Researcher: The target is a PIN domain-containing protein from Bacteroidota.

Target sequence: MTSTNVFVDSNVILYLFDKDGAKKEIAERIIAGSPYINSQVLVEVGNVCKKKFGYSKSDIIGIWADLISDCLCVGLEESTMKAAIDLIKRYDFQFFDSIIVASAIEVKCSTLFSEAMQDGLIVSGTLTISNPFN

Starting minibinder: MSEERGWRSPRAKNRRRYFRFLMRIARASEAVLRESSDPVERAVAEEIIRRVNEAIFSVDFSDLATPEGVARTMRAMEAHLARAAAEVRRRN

Modeller: All structures and binding outcomes here are predictions from modelled interfaces, not measurements.

Researcher: What does V59N do? This binder loop valine has a backbone hydrogen bond to target R29.

Modeller: Predicted binding is far weaker, and the variant cannot be placed reliably on the target. Asparagine could make the same backbone bond, so the cause may be a change in the loop's shape. The starting design remains the baseline.

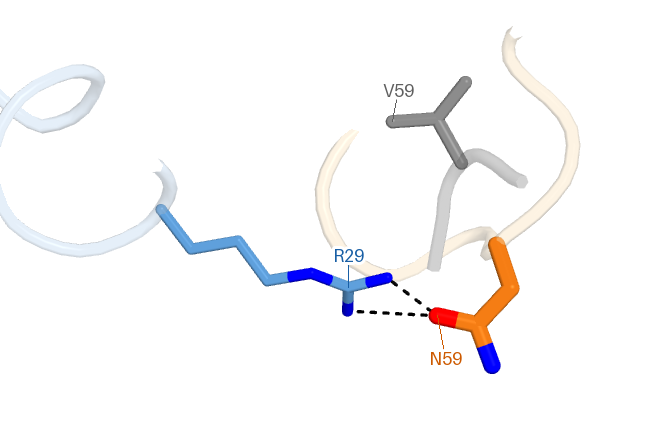
V59N beside target R29, with the old side chain gray, the new one orange and the target residue blue. In every panel, a dashed line is a polar contact in that particular model; only those that persist from model to model count as bonds in the text.

Researcher: In binder helix 1, R15 forms salt bridges with target D20 and E28, near the like-charged K24. What about R15L?

Modeller: It comes out far behind in the prediction, with no dependable bound arrangement. Leucine cannot pair with those acids, which probably matters more than relieving repulsion from target K24. R15 stays.

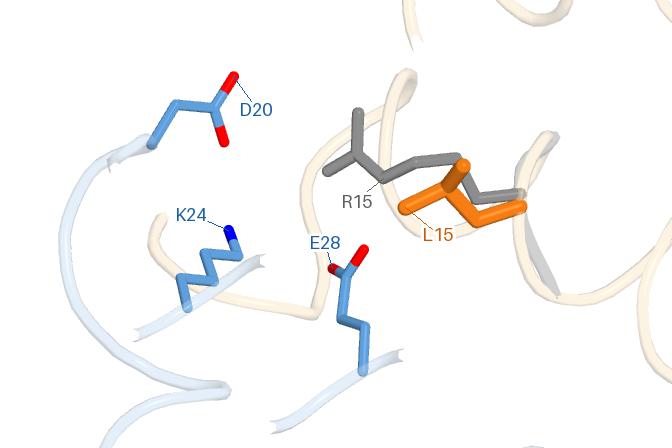
R15L laid onto the baseline's pose, with target D20, K24 and E28.

Researcher: How do M1I and I56A fare together? Binder M1 has no lasting target contact, while I56, in helix 2, rests against target R29 and A32 and hydrogen-bonds to R29 through its backbone.

Modeller: Computed binding goes down, so neither is kept. Binder I1 also stays unengaged, and A56 keeps the backbone bond but loses the packing. Lost nonpolar bulk is a plausible cause, though contacts shift elsewhere too and neither mutation is isolated.

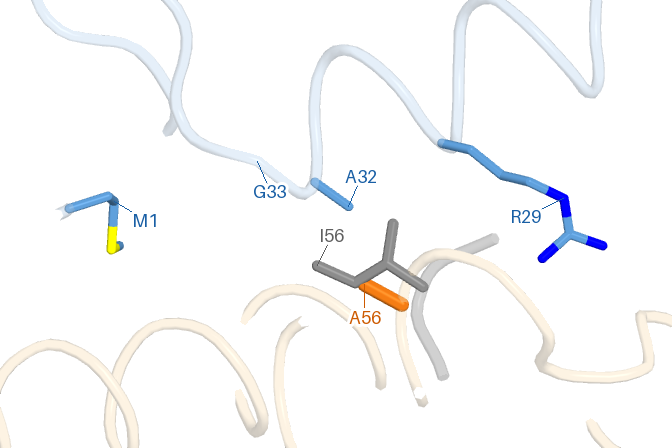
I56A with target M1, R29, A32 and G33.

Researcher: F61, in binder helix 3, lies against target E25, E28 and R29. What happens with F61W?

Modeller: The modelled interface deteriorates sharply, leaving the binder's placement uncertain. The larger ring may be awkward to seat against this target helix. The baseline keeps F61.

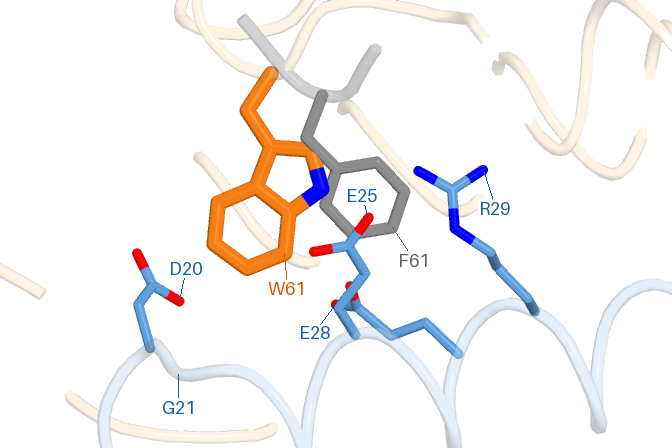
F61W with target D20, G21, E25, E28 and R29.

Researcher: And F61N, at that same contact with target E25, E28 and R29?

Modeller: Predicted binding is much weaker, and no convincing complex emerges. Those charged target residues have nonpolar stems that a phenyl ring can cover, and a small, polar asparagine probably cannot. F61 stays.

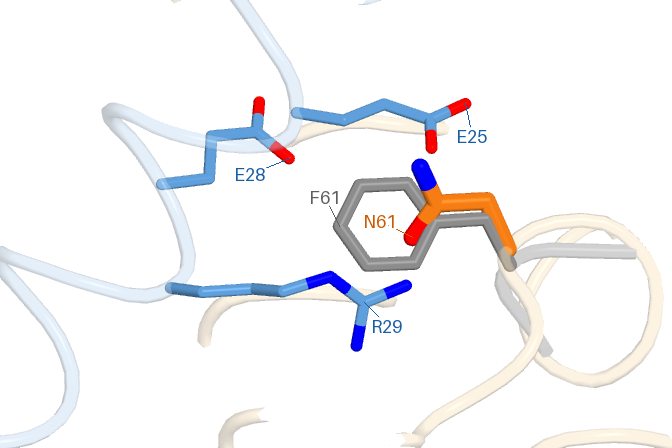
F61N laid onto the baseline's pose, with target E25, E28 and R29.

Researcher: F19, in binder helix 1, sits against target A32. How does F19W compare?

Modeller: Computed binding drops steeply, and the variant has no trustworthy placement. Packing against an alanine brings a ring close to the target's backbone, so there may be too little room for tryptophan. F19 is retained.

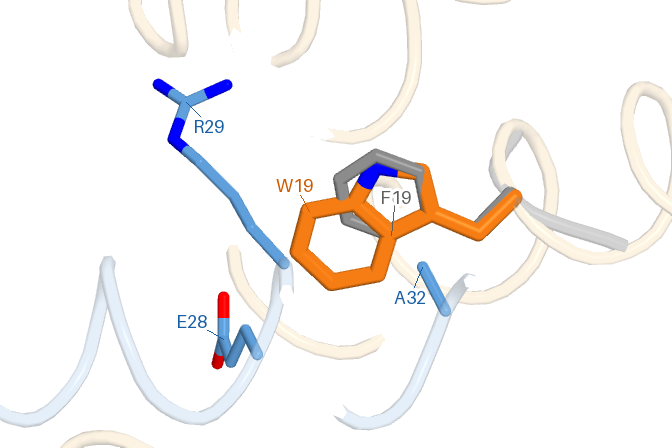
F19W laid onto the baseline's pose, with target E28, R29 and A32.

Researcher: In binder helix 2, F57 makes a backbone hydrogen bond to target R29. What does F57W do?

Modeller: This variant comes out far ahead in the prediction and becomes the baseline. In place of that bond, W57 lies against target R29 and I30. Its broader ring seems to reach nonpolar surface that phenylalanine misses, which may explain the gain in this setting.

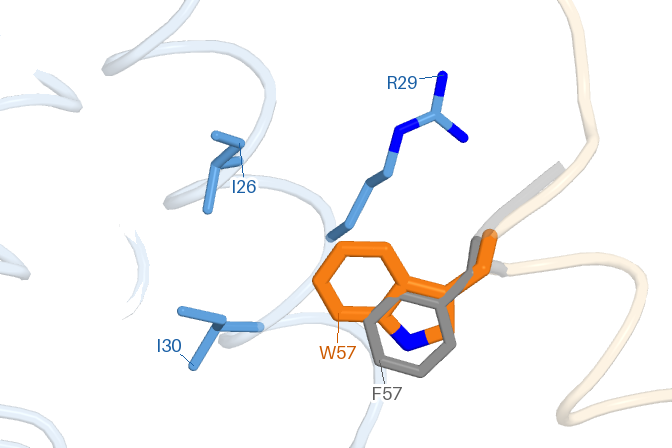
F57W with target I26, R29 and I30.

Researcher: What about S9W with I56Q? Binder loop residue S9 only grazes target K24, and I56 contacts target R29 and A32.

Modeller: The modelled interface deteriorates greatly, and both are dropped. W9 meets target L16, F17 and D66, while Q56 keeps the old contacts and adds a hydrogen bond to the backbone of target R29. Among other shifts, binder W7 loses its hydrogen bond to target D66. W9 may crowd W7, which uses the same patch, or burying a polar glutamine may be costly. The pair leaves this unresolved.

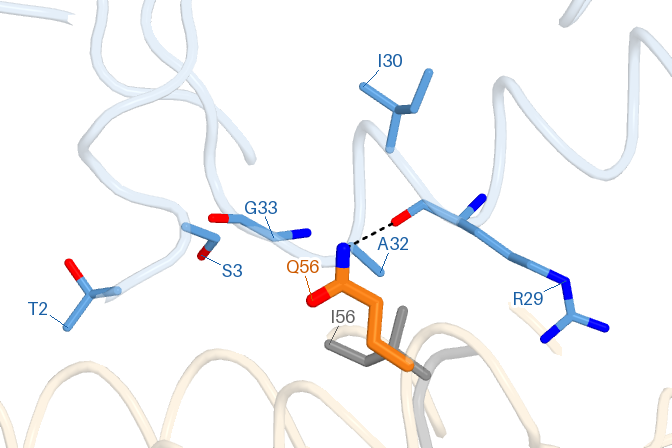
I56Q with target residues including R29, I30, A32 and G33.

Researcher: With W57 in the binder, F61 still lies along target E25, E28 and R29. How does F61W fare now?

Modeller: Predicted binding is weaker, so the baseline holds. This time W61 takes up the same packing and adds a hydrogen bond to target E28, while binder R5 loses contact with target K19. The local contacts don't explain the decline, but phenylalanine is preferred in both backgrounds.

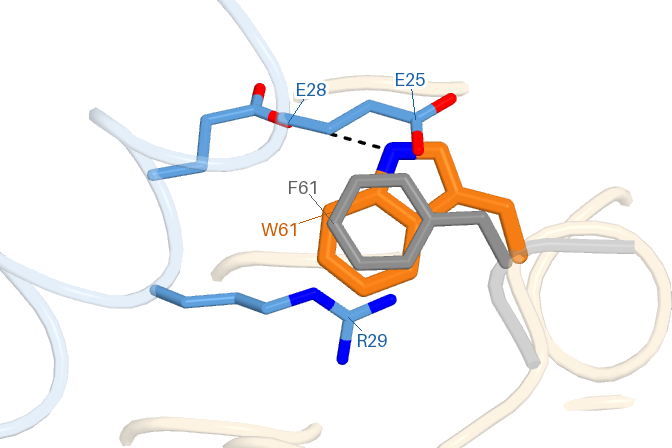
F61W with target E25, E28 and R29.

Researcher: What does I56D do where the binder's isoleucine meets target R29 and A32?

Modeller: It falls far behind in the prediction, without a reliable bound position. Although a target arginine is nearby, the site probably calls for nonpolar packing, and stripping water from a carboxylate is costly. I56 stays.

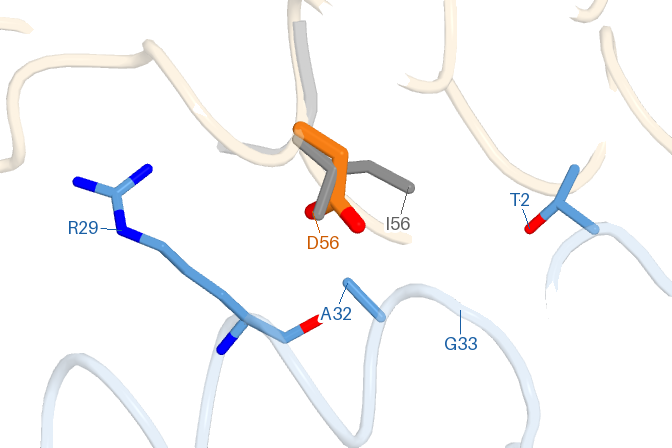
I56D laid onto the baseline's pose, with target T2, R29, A32 and G33.

Researcher: M23, in binder helix 1, touches target M1, G33 and S34. What follows from M23R?

Modeller: Computed binding goes up, and R23 joins W57 in the baseline. It forms a salt bridge with target D70, hydrogen-bonds to target S34 and the backbone of I31, and lies against A32 and D70. Arginine likely suits this spot because its long stem can pack while its charged tip reaches polar partners.

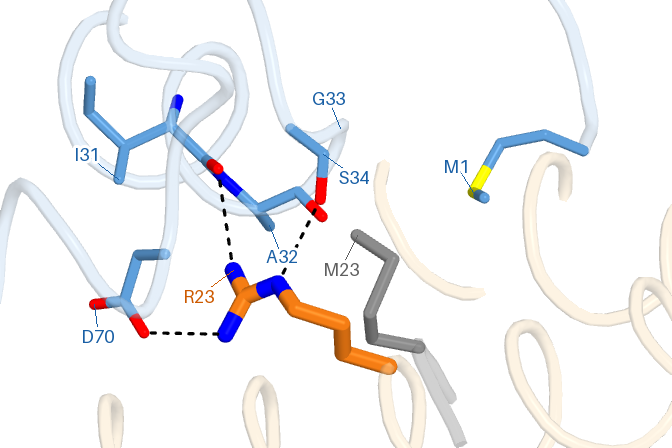
M23R with target M1, I31, A32, G33, S34 and D70.

Researcher: How about A12S with W57F? A12, in binder helix 1, brushes target K24 and E28, while binder W57 covers target R29 and I30.

Modeller: The prediction is about level, and the baseline keeps A12 and W57. S12 hydrogen-bonds to target K24, and F57 trades the ring packing for a backbone bond to target R29. The serine may offset a loss, or tryptophan may matter less once binder R23 is present. This variant cannot distinguish the two.

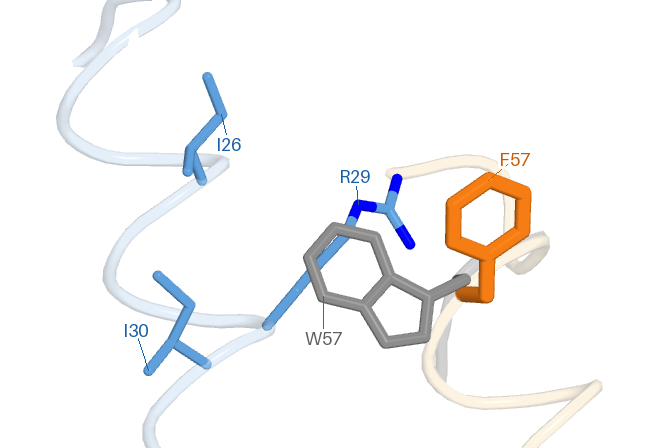
W57F with target I26, R29 and I30.

Researcher: R20, in binder helix 1, forms salt bridges with target D66 and D70. What does R20Y do?

Modeller: Predicted binding is essentially unchanged, so R20 remains. Y20 leans on target D70 and hydrogen-bonds to it. Among other rearrangements, binder R8 picks up a salt bridge with target D66, which may help compensate for the lost charge.

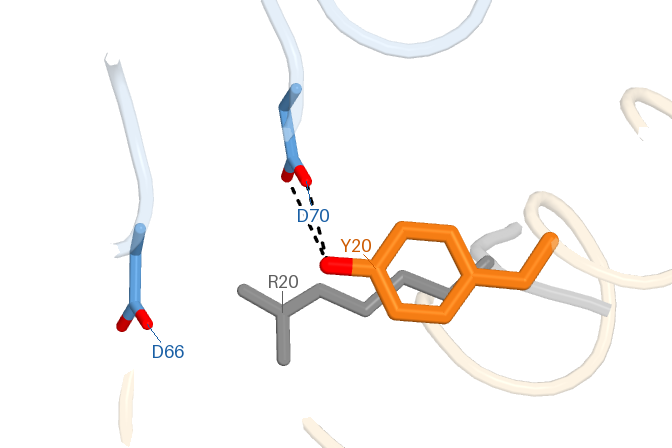
R20Y with target D66 and D70.

Researcher: Further along that binder helix, R27 hydrogen-bonds to the backbone of target S69. And R27L?

Modeller: Computed binding holds about steady, and the mutation is not kept. L27 only skims target M1, and binder R23 loses its bond to the backbone of target I31. This suggests that R27's hydrogen bond contributes little.

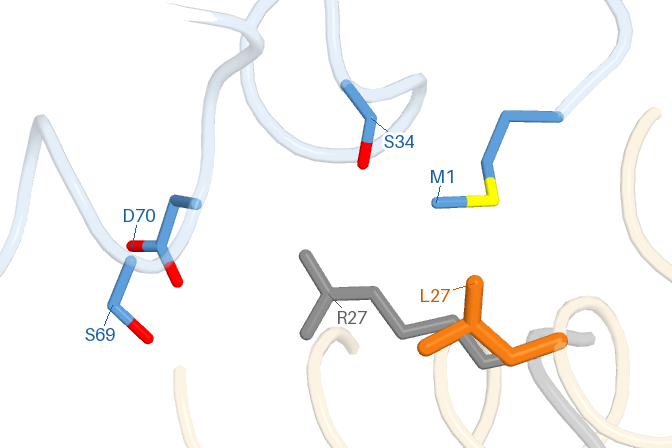
R27L with target M1, S34, S69 and D70.

Researcher: What happens with W7Y and R8F in the binder's N-terminal loop? W7 nestles against target L16, F17, I63 and D66, and R8 forms a salt bridge with target D59.

Modeller: The modelled interface improves, and both enter the baseline. Y7 preserves the packing, hydrogen-bonds to target D66 and makes a backbone hydrogen bond to target Y55. F8 exchanges the salt bridge for contact with target Y55, D59 and I63. The rings probably cover this partly hydrophobic patch better, though neither mutation can be credited alone.

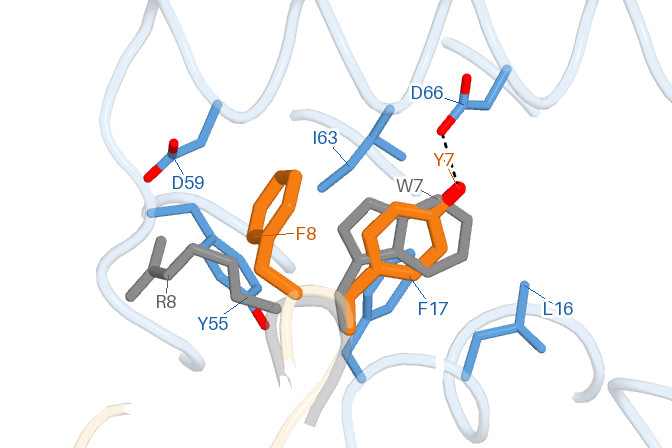
W7Y and R8F with target L16, F17, Y55, D59, I63 and D66.

Researcher: On this baseline, binder R27 still bonds to the backbone of target S69. How does R27L compare here?

Modeller: It roughly ties in the prediction, and R27 stays. L27 again makes only glancing contact with target M1, while binder R23 moves a hydrogen bond from the backbone of target I31 to that of S69, perhaps filling in for R27.

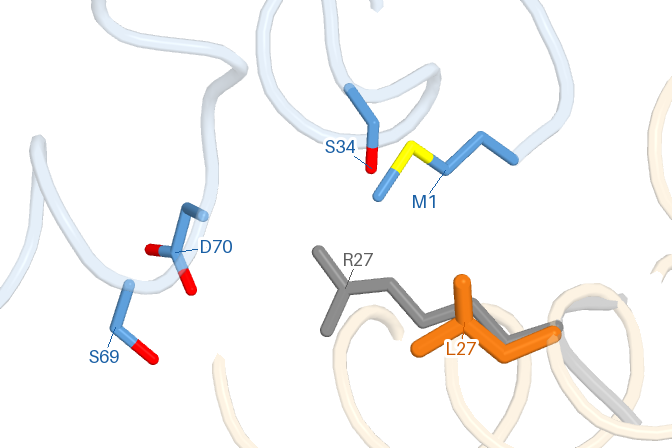
R27L with target M1, S34, S69 and D70.

Researcher: Which design ranks best overall?

Modeller: The one carrying W7Y, R8F, M23R and F57W. Its predicted binding is far stronger than the starting design's, and its interface is modelled with confidence.

Final sequence: MSEERGYFSPRAKNRRRYFRFLRRIARASEAVLRESSDPVERAVAEEIIRRVNEAIWSVDFSDLATPEGVARTMRAMEAHLARAAAEVRRRN

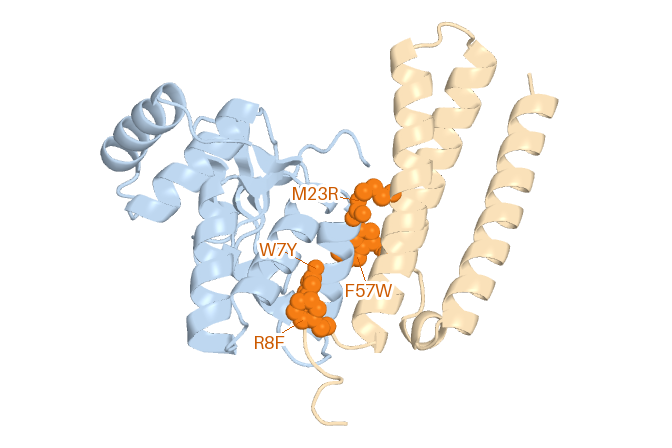
The whole final complex, with the target pale blue, the binder pale orange and side chains that differ from the start as orange spheres.

Researcher: What does this target want from a binder?

Modeller: The predictions favor well-fitted nonpolar side chains along the target helix from E25 to A32: phenylalanine at binder positions 19 and 61, isoleucine at 56, and valine in the loop at 59. Tryptophan is favored at binder position 57, although phenylalanine does about as well alongside S12 and R23. The binder's aromatic pair Y7 and F8 suits the patch around target L16, F17, Y55 and I63.

They also favor arginine facing the target's acids, with binder R15 at target D20 and E28, and binder R23 at target D70. Binder positions 20 and 27 are more tolerant, accepting tyrosine and leucine respectively.

In the binder, the predictions argue against leucine at 15, tryptophan at 19 or 61, asparagine at 59 or 61, and aspartate at 56. Alanine or glutamine at 56 and tryptophan at 9 are suspect too, though each appears only in a pair. Matching size and polarity to the site seems to matter more than adding a hydrogen bond.